Changes to a nanobody against a TetR family regulator

The target is a transcriptional regulator, a TetR family protein, from Alphaproteobacteria. Every structure and every binding outcome described here was computed, and none was measured.

Target sequence: MHPGRRKRTLMTDQSVTKRTPTMTEASPRRRRKEARPAEVLEAALETFARKGFSATRMDDVAARAGIAKGTIYLYYPSKEALFEAVVREYLVENIARAEAALAHPAPTHAERLRRAVGIMGQVILDPRRAALPKLVLADGGMFPEIARFYRREVVGRGLGLLAGIVRAGIAAGEFRPVDPEAAVRLFVSPILITALWQITFSPVEEHSMPPETLLALHADLFLRGLCVSPPEGDR

Starting nanobody, numbered sequentially from its first residue: QVQLQESGGGLVQAGGSLRLSCAVSGITVSKAFMYWYRQAPGKQRELVAIIDWANYIYYADSAKGRFTISRDNTKNTVYLQMDNLKPEDTAVYYCNAFFNLDDYWGQGTQVTVSS

Structure prediction before any mutation:
């Protein structure tokens, strides 16, 4: 299989494929060991978003990506492995970047949380990315491996990062002494529901509330409740 | 391609005023975190003011009461009105935008306050 070149057909040139079990990386074998063709992951995301995890078959993804049925299994041994790769590509990488961005100095821990709301909004309000938490909530009960993966790699990392900020703010006397894990669960929930609302209800609404309006109100209400001294509007 | 261009710096006597502008292209300032920083020779860069996507405004202690950050969404431009300038305000002033997980910086504009 070729990487995500512009060839619409990921259907490889099988006529030159006398390479297994040998390596043919003279041109690019070693990179193929690590490469995940962007076209396959994009096809997978779109298929999962449309059909859900349960109804998606590996063959559906292969067909959408323009590759032979068996070829997808060379990259991903199961539907669960494919789902994990999609989540890593579209969410986990952005969480790692968000961790770095939130490490940037901020004048207060409250300002760091405001930055976190903005970052989360920019990431999860993309309708393609919002499909992933929707899918896990819908299908995770029947497929505990995807729920466990998502809980660990997306939810666990995000909540852990935010809980660290809350703990630091409590230690500095900026935030009320609350349970940091509970506080961050409350903190992220309106952001998640805003993303789900956008892809579920907004398409059937005549006039939709801009998501930024809801997130701004959320940040204001939450920080007024969390801070020892409520933040001023033009601080 | 995102570009930030500062203008409005210059030489001014103590007690005077300057208005810095940061014209932005490639991103929408009303959806970004917008910052003014400054750096005096031999010192570390320090935050001056923030205006964020939710219209929340923050001033460093050195700026509070003298400086005003604002933005004009129709011109996609952020301003820093600096009043009652002091020699200690002499620095290169930088505009910074944080958007979509990336930081973007202008090249800076020199502000010099003479006594």
């Amino acid at each position: 299989m070729h990487p995500g070149r512009r060839k619409r057909t990921l259907m490889t040139d099988q006529s030159v494929t006398k390479r297994t079990p040998t390596m043919t990386e003279a041109s690019p074998r070693r990179r193929r060991k690590e490469a995940r063709p962007a076209e396959v992951l994009e096809a997978a995301l779109e298929t999962f978003a449309r059909k859900g995890f349960s109804a998606t078959r590996m063959d559906d993804v292969a067909a959408r990506a323009g590759i032979a049925k068996g070829t997808i299994y060379l990259y991903y041994p199961s539907k669960e492995a494919l789902f994990e790769a999609v989540v890593r590509e579209y969410l986990v990488e952005n969480i790692a970047r968000a961790e770095a961005a939130l490490a940037h100095p901020a004048p207060t821990h409250a300002e760091r949380l405001r930055r976190a709301v903005g970052i989360m909004g920019q990431v999860i309000l993309d309708p393609r990315r919002a499909a992933l938490p929707k899918l896990v909530l819908a299908d995770g009960g029947m497929f505990p491996e995807i729920a466990r993966f998502y809980r660990r790699e997306v939810v666990g990392r995000g909540l852990g990062l935010l809980a660290g900020i809350v703990r630091a703010g409590i230690a500095a006397g900026e935030f009320r002494p609350v349970d940091p894990e509970a506080a961050v669960r409350l903190f992220v929930s309106p952001i998640l529901i805003t993303a789900l609302w956008q892809i579920t209800f907004s398409p059937v609404e005549e006039h939709s509330m801009p998501p930024e309006t809801l997130l701004a109100l959320h940040a204001d209400l939450f920080l007024r409740g969390l801070c020892v001294s409520p933040p001023e509007g033009d601080r | 391609q995102v570009q930030l261009q500062e203008s409005g710096g210059g030489l001014v006597q103590a007690g005077g005023s300057l208005r810095l502008s940061c014209a932005v292209s490639g991103i929408t300032v009303s959806k970004a975190f917008m910052y003014w920083y400054r750096q005096a020779p031999g010192k570390q860069r320090e935050l001056v003011a923030i205006i964020d996507w939710a219209n929340y405004i923050y001033y460093a202690d050195s700026a509070k009461g003298r400086f005003t950050i604002s933005r004009d969404n129709t011109k996609n431009t952020v301003y820093l009105q600096m009043d009652n300038l002091k020699p200690e305000d002499t620095a290169v002033y930088y505009c910074n935008a944080f958007f979509n997980l990336d930081d973007y910086w202008g090249q800076g504009t020199q502000v010099t306050v003479s006594s």

Step 1. The change is F98V, in CDR3 of the binder. Predicted binding is weaker, so the starting design remains the incumbent. In the incumbent, Phe98 lies against the target's Ala101, Arg115 and Ile119, a mostly greasy patch with one arginine at its edge. With Val98 the model no longer settles on a clear placement for this residue. Valine is still hydrophobic, but it is smaller and has no aromatic ring, so it probably fills the patch less well.

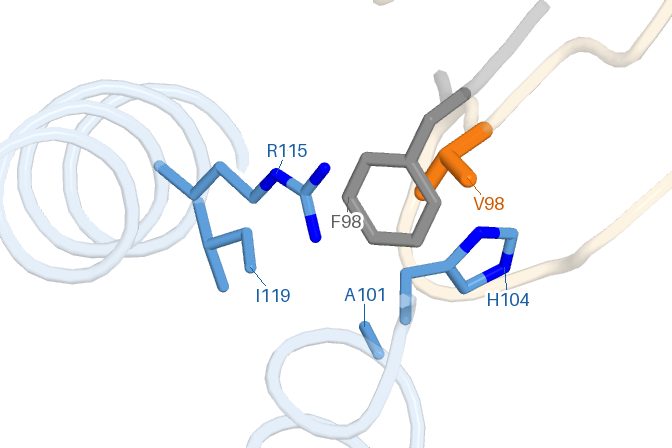
Close-up of F98V, with the old side chain in gray, the new one in orange and the target's Ala101, His104, Arg115 and Ile119 in blue. In every panel, a dashed line is a polar contact in that particular model; the text counts only contacts that most of the models share.

Step 2. The change is Y56A, in CDR2. It is predicted to be harmful, and the incumbent is kept. Tyr56 rests against the target's Arg114, Glu232 and Gly233, and its side chain also hydrogen-bonds to the backbone of Glu232. Once alanine takes its place, no dependable position is predicted for the residue. Alanine has neither a ring nor a polar group, so both kinds of contact are likely lost together.

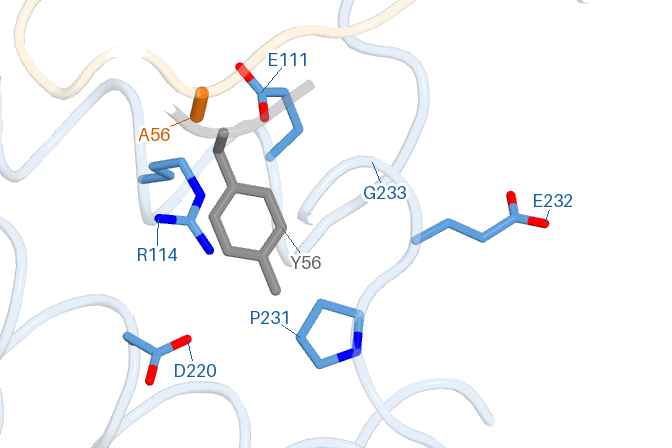
Close-up of Y56A beside the target's Glu111, Arg114, Asp220, Pro231, Glu232 and Gly233.

Step 3. The change is I57T, also in CDR2. It is predicted to be harmless: the modelled interaction is about as strong as before, and the incumbent does not change. Ile57 sits against the target's Asp234, an acidic residue that offers a greasy side chain little. Thr57 makes only glancing contact with Gly233 and Asp234. One modest contact gives way to another, which may be why so little changes.

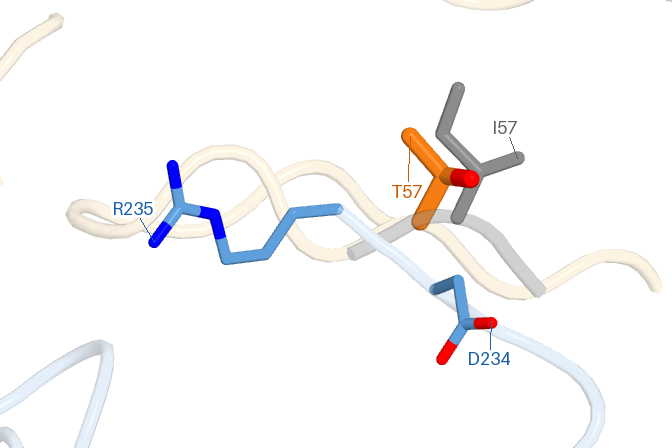
Close-up of I57T beside the target's Asp234 and Arg235.

Step 4. The change is Y56N, at the position already tried with alanine. Predicted affinity decreases, and the incumbent stays as it is. The contacts at stake are again those of Tyr56 with the target's Arg114, Glu232 and Gly233, including the hydrogen bond to the backbone of Glu232. Asparagine can form hydrogen bonds, yet the model finds no reliable placement for it. Polarity alone does not seem to be enough here; the missing aromatic bulk probably matters too.

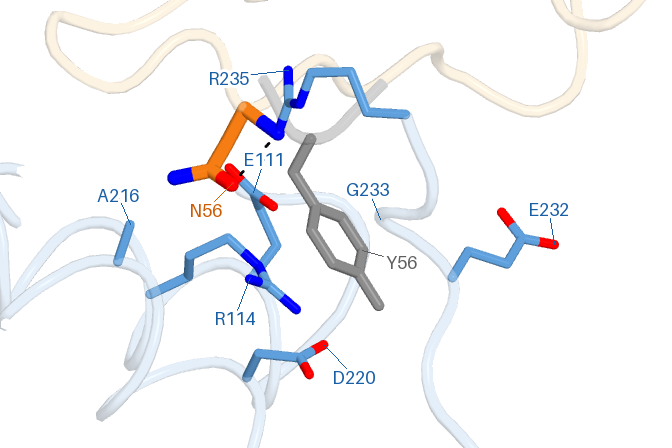
Close-up of Y56N beside the target's Glu111, Arg114, Ala216, Asp220, Glu232, Gly233 and Arg235.

Step 5. The change is Y56H, a third replacement for the same tyrosine. It is predicted to boost binding by a large margin, and it is carried forward as the new incumbent. The contacts move: where Tyr56 touched Arg114, Glu232 and Gly233 of the target, His56 hydrogen-bonds to Glu111 and lies against Glu111 and Arg114. Histidine combines an aromatic ring with polar nitrogens and can carry a positive charge, which plausibly suits the acidic Glu111. Alanine offers none of these features, and asparagine offers only polarity.

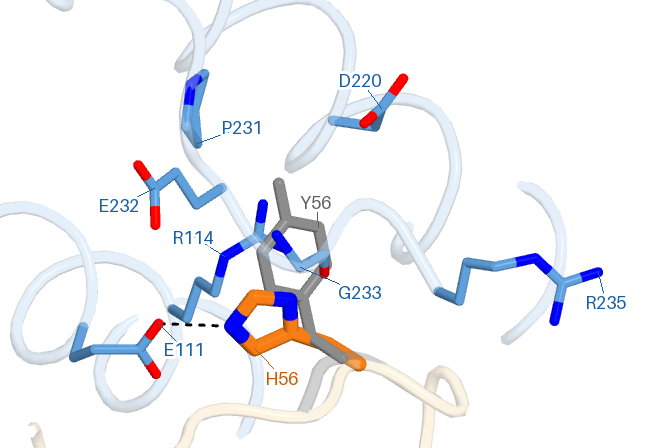
Close-up of Y56H beside the target's Glu111, Arg114, Asp220, Pro231, Glu232, Gly233 and Arg235.

Step 6. The change is I50R, in CDR2. Predicted binding is far weaker, and the incumbent with His56 stays. Ile50 rests on the target's Pro107, one hydrophobic side chain against another. Arg50 has no trustworthy position in the model. A long, charged side chain is a poor substitute for a compact greasy one against proline, and that mismatch is the likely cause.

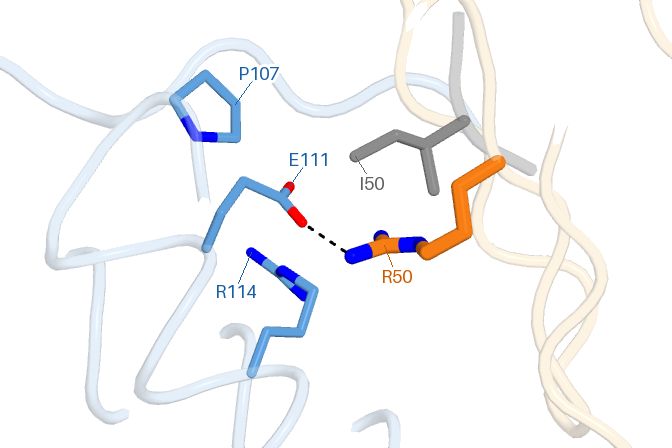
Close-up of I50R beside the target's Pro107, Glu111 and Arg114.

Step 7. The change is I57T once more, now tested alongside His56. This time it is predicted to be very harmful, and the incumbent is retained. Ile57 lies against the target's Arg235, while Thr57 only grazes Gly233. The larger differences are at its neighbors. His56 loses both its hydrogen bond to Glu111 and its packing there, Tyr58 also leaves Glu111, and the binder's Asp52 ends up near that same glutamate, acid facing acid. The same change was predicted to be harmless beside Tyr56, so its cost appears to depend on His56, perhaps because Ile57 helps keep the histidine in place.

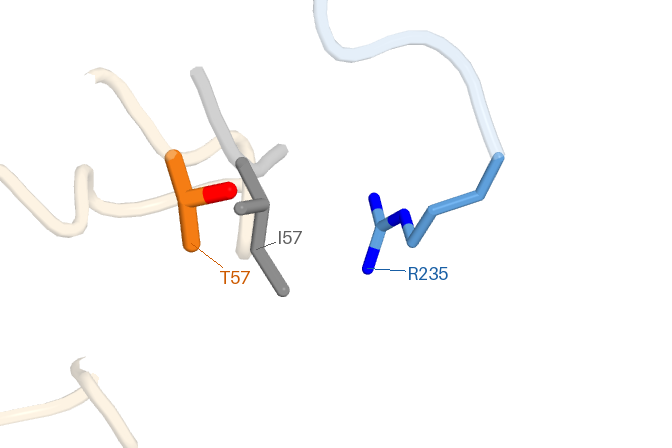
Close-up of I57T in the design carrying His56, beside the target's Arg235.

Step 8. The change is F99L, in CDR3. The modelled interaction gets stronger, a plain gain, and Leu99 joins His56 in the new incumbent. Phe99 has only a slight contact with the target's Gln122, whereas Leu99 lies firmly against it. Leucine is smaller than phenylalanine and more flexible, which may let it settle more closely on the glutamine.

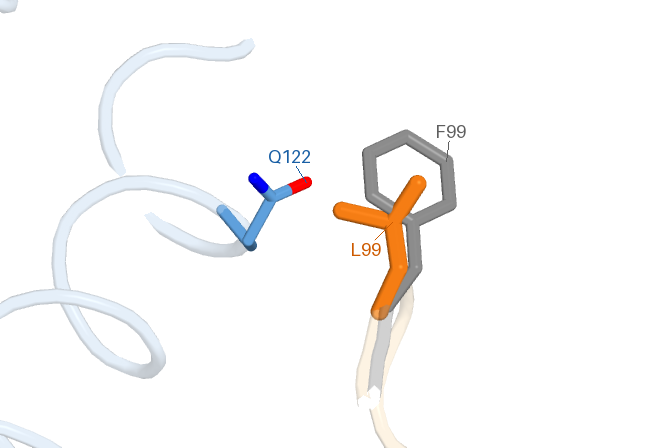
Close-up of F99L beside the target's Gln122.

Step 9. The change is L101F, in CDR3. Predicted affinity is essentially unchanged, so the incumbent is kept. Leu101 touches the target's Arg97 and Ile119. Phe101 reaches those two and also Asn94, Ala98 and Val123. The wider contact brings no predicted benefit, and the contacts do not explain why.

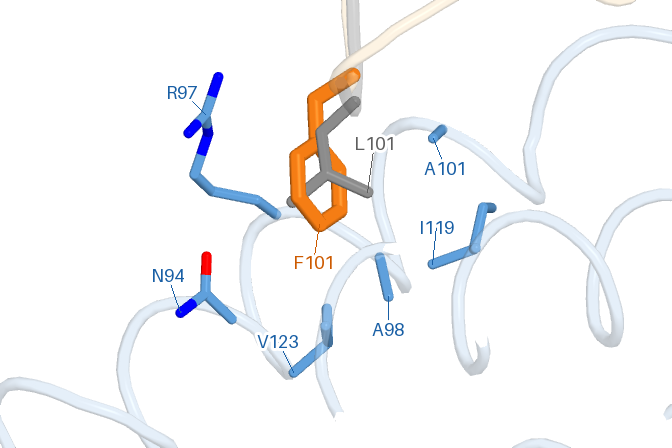
Close-up of L101F beside the target's Asn94, Arg97, Ala98, Ala101, Ile119 and Val123.

Step 10. The change is D52E, in CDR2. It is predicted to diminish binding severely, and the incumbent stands. Asp52 itself has only a light contact with the target's Arg114, and Glu52 has no lasting contact at all. The whole pose shifts, however: the binder's Phe33 comes away from Arg114, and Ile50 loses both Pro107 and Glu111. The negative charge is unchanged, so the extra length of glutamate is the likelier source of the trouble.

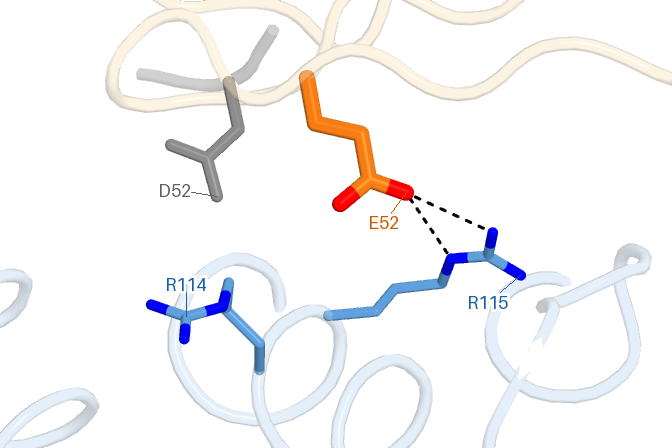
Close-up of D52E beside the target's Arg114 and Arg115.

Step 11. The change is D52P, at the same position. Predicted binding is again far weaker, and the incumbent is unchanged. The light contact between Asp52 and the target's Arg114 is replaced by a proline that the model cannot place with confidence. Proline removes the charge and also stiffens the backbone, and either could contribute. The small direct contact of Asp52 does not by itself account for so large a loss.

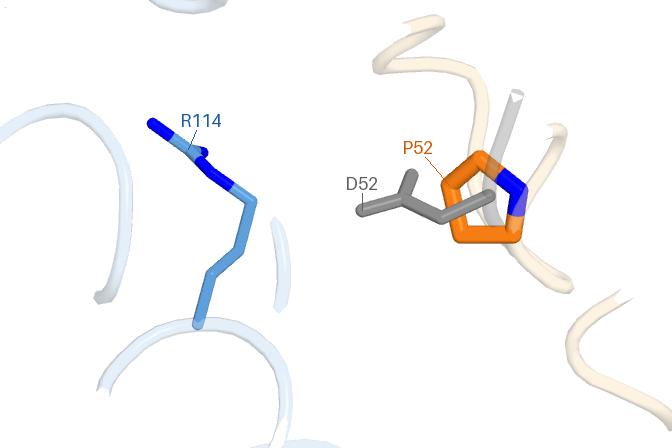
Close-up of D52P beside the target's Arg114.

Step 12. The change is D103E, near the end of CDR3. It is predicted to be harmful, and the incumbent remains. Asp103 forms a salt bridge with the target's Arg115; Glu103 gives that up and only brushes His104. Elsewhere, Ile50 leaves Glu111, His56 loses a hydrogen bond to Arg114, and Phe98 leaves Arg115. The backbone of Leu101 gains a hydrogen bond to Arg97, evidently not enough to compensate. Both side chains are acidic, so the added length probably disturbs the pairing with Arg115.

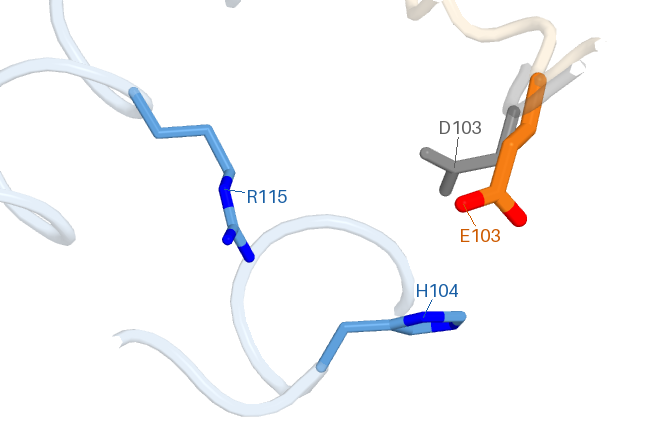
Close-up of D103E beside the target's His104 and Arg115.

Step 13. The change is D103S. Predicted affinity decreases, and the incumbent carries on. Serine has no charge, so it cannot replace the salt bridge to the target's Arg115, and the model shows it with no stable partner on the target. As with glutamate, Ile50 loses Glu111 and His56 loses its hydrogen bond to Arg114; here Tyr58 also leaves Thr108. The lost charge is the simplest likely reason.

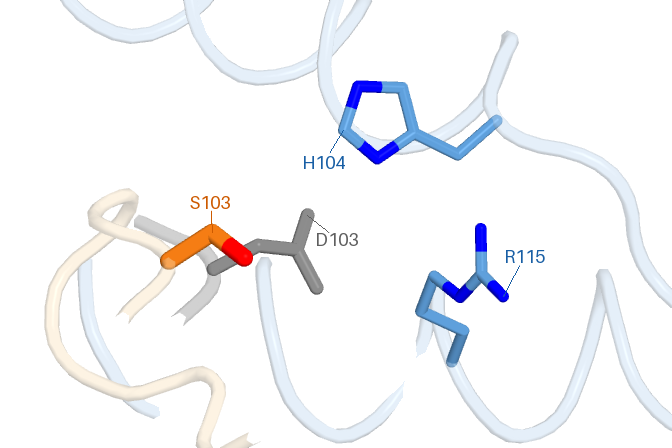
Close-up of D103S beside the target's His104 and Arg115.

Step 14. The change is L101W. Predicted binding is weaker, and the incumbent keeps Leu101. Trp101 touches the target's Asn94, Arg97, Ala98, Ile119 and Val123, the same set that Phe101 reached with no predicted effect. The list of contacts therefore does not explain the loss. Tryptophan is the bulkiest of the three side chains, so one possibility is that it is simply too large for this site.

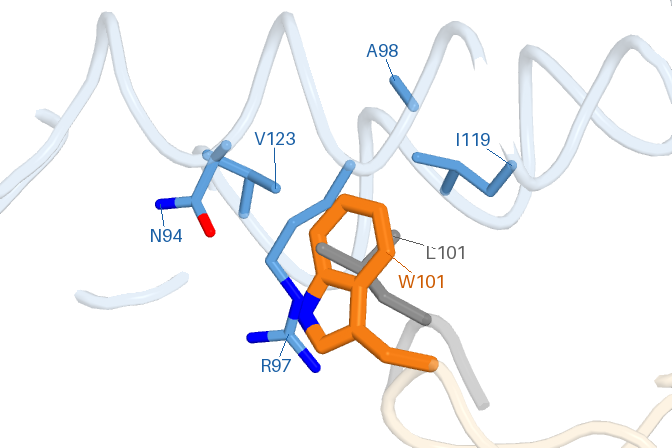
Close-up of L101W beside the target's Asn94, Arg97, Ala98, Ile119 and Val123.

Step 15. The change is I50H, in CDR2. It is predicted to be very harmful, and the incumbent is kept. Ile50 lies against the target's Pro107 and Glu111, while His50 keeps only a faint contact with Glu111. The pose shifts as well: Phe33 leaves Arg114, the framework residue Leu47 leaves Pro107, and His56 no longer sits against Glu111. As with arginine, a polar side chain probably makes a poor partner for the proline.

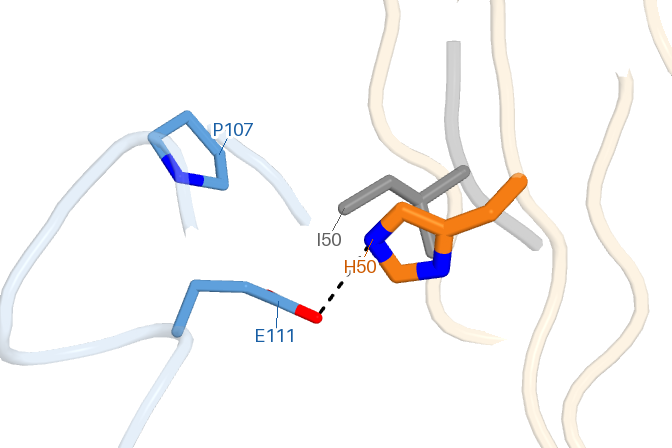
Close-up of I50H beside the target's Pro107 and Glu111.

Step 16. The change is D103W. It is predicted to be helpful, a plain gain, and Trp103 is carried forward in the new incumbent. The salt bridge from Asp103 to the target's Arg115 disappears, and the tryptophan instead lies against His104 and Arg115. Ile50 loses Glu111 and Tyr58 loses Thr108, while the backbone of Leu101 gains a hydrogen bond to Arg97. That bond also appeared with Glu103, which fared worse, so it is unlikely to be the whole explanation. A broad aromatic surface against histidine and arginine is the likelier advantage, one that neither glutamate nor serine can offer.

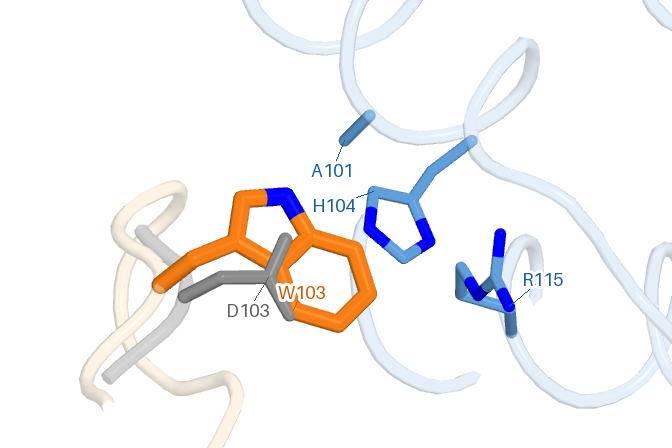
Close-up of D103W beside the target's Ala101, His104 and Arg115.

Step 17. The change is W53N, in CDR2. Predicted binding is far weaker, and the incumbent stays as it is. Trp53 covers the target's Val117, Gly118, Glu212, Leu215 and Ala216, a largely hydrophobic surface. Asn53 has no well-defined place in the model. Asparagine is small and polar, so it probably cannot cover that surface.

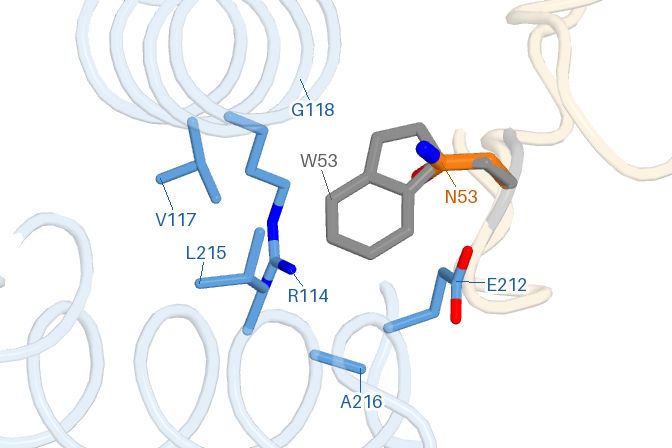
Close-up of W53N, with the variant laid onto the earlier design's pose, beside the target's Arg114, Val117, Gly118, Glu212, Leu215 and Ala216.

The best design overall is the incumbent from step 16, which is the starting nanobody with Y56H, F99L and D103W. Its predicted binding is far stronger than that of the start, and its interface is modelled with confidence.

Final nanobody: QVQLQESGGGLVQAGGSLRLSCAVSGITVSKAFMYWYRQAPGKQRELVAIIDWANHIYYADSAKGRFTISRDNTKNTVYLQMDNLKPEDTAVYYCNAFLNLDWYWGQGTQVTVSS

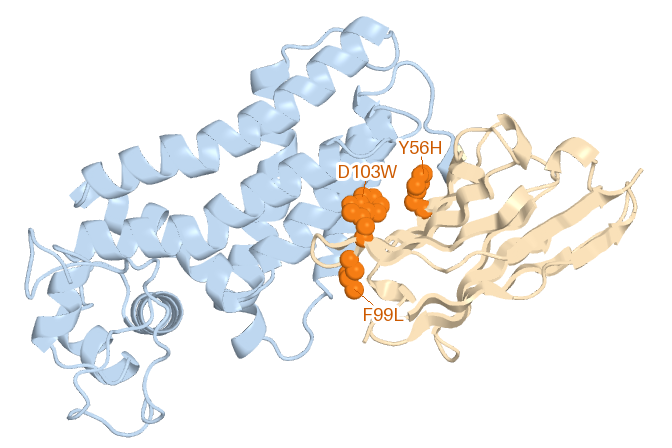
The whole final complex, with the target in pale blue, the binder in pale orange, and the side chains that differ from the start shown as orange spheres.

The predictions favor a binder that covers this target's greasy helical surface and meets its charged residues with well-matched side chains. In CDR2, Trp53 should stay large and aromatic over Val117, Gly118, Leu215 and Ala216; its one replacement, a small polar residue, is predicted to be very costly. Position 50 wants a compact hydrophobic side chain against Pro107, and both arginine and histidine are predicted to do badly there. Position 56 favors histidine, next to Glu111 and Arg114. Tyrosine is predicted to be the weaker choice, and alanine and asparagine, tested only in the starting design, weaker still.

Two other CDR2 positions need care. Asp52 is best left alone, since both a longer acid and a proline are predicted to be very harmful, although its own contacts are too slight to show why. Ile57 should be kept wherever His56 is present; threonine looks harmless only beside Tyr56.

In CDR3, Phe98 is favored over valine against Ala101, Arg115 and Ile119, and leucine over phenylalanine at position 99, against Gln122. Position 101 accepts leucine or phenylalanine about equally, but tryptophan is predicted to weaken binding. At position 103, near His104 and Arg115, the predictions favor tryptophan, then aspartate, with glutamate and serine behind. Two habits are worth avoiding: putting polar or charged side chains where the target is greasy, and assuming that more contacts mean stronger predicted binding, which position 101 does not support.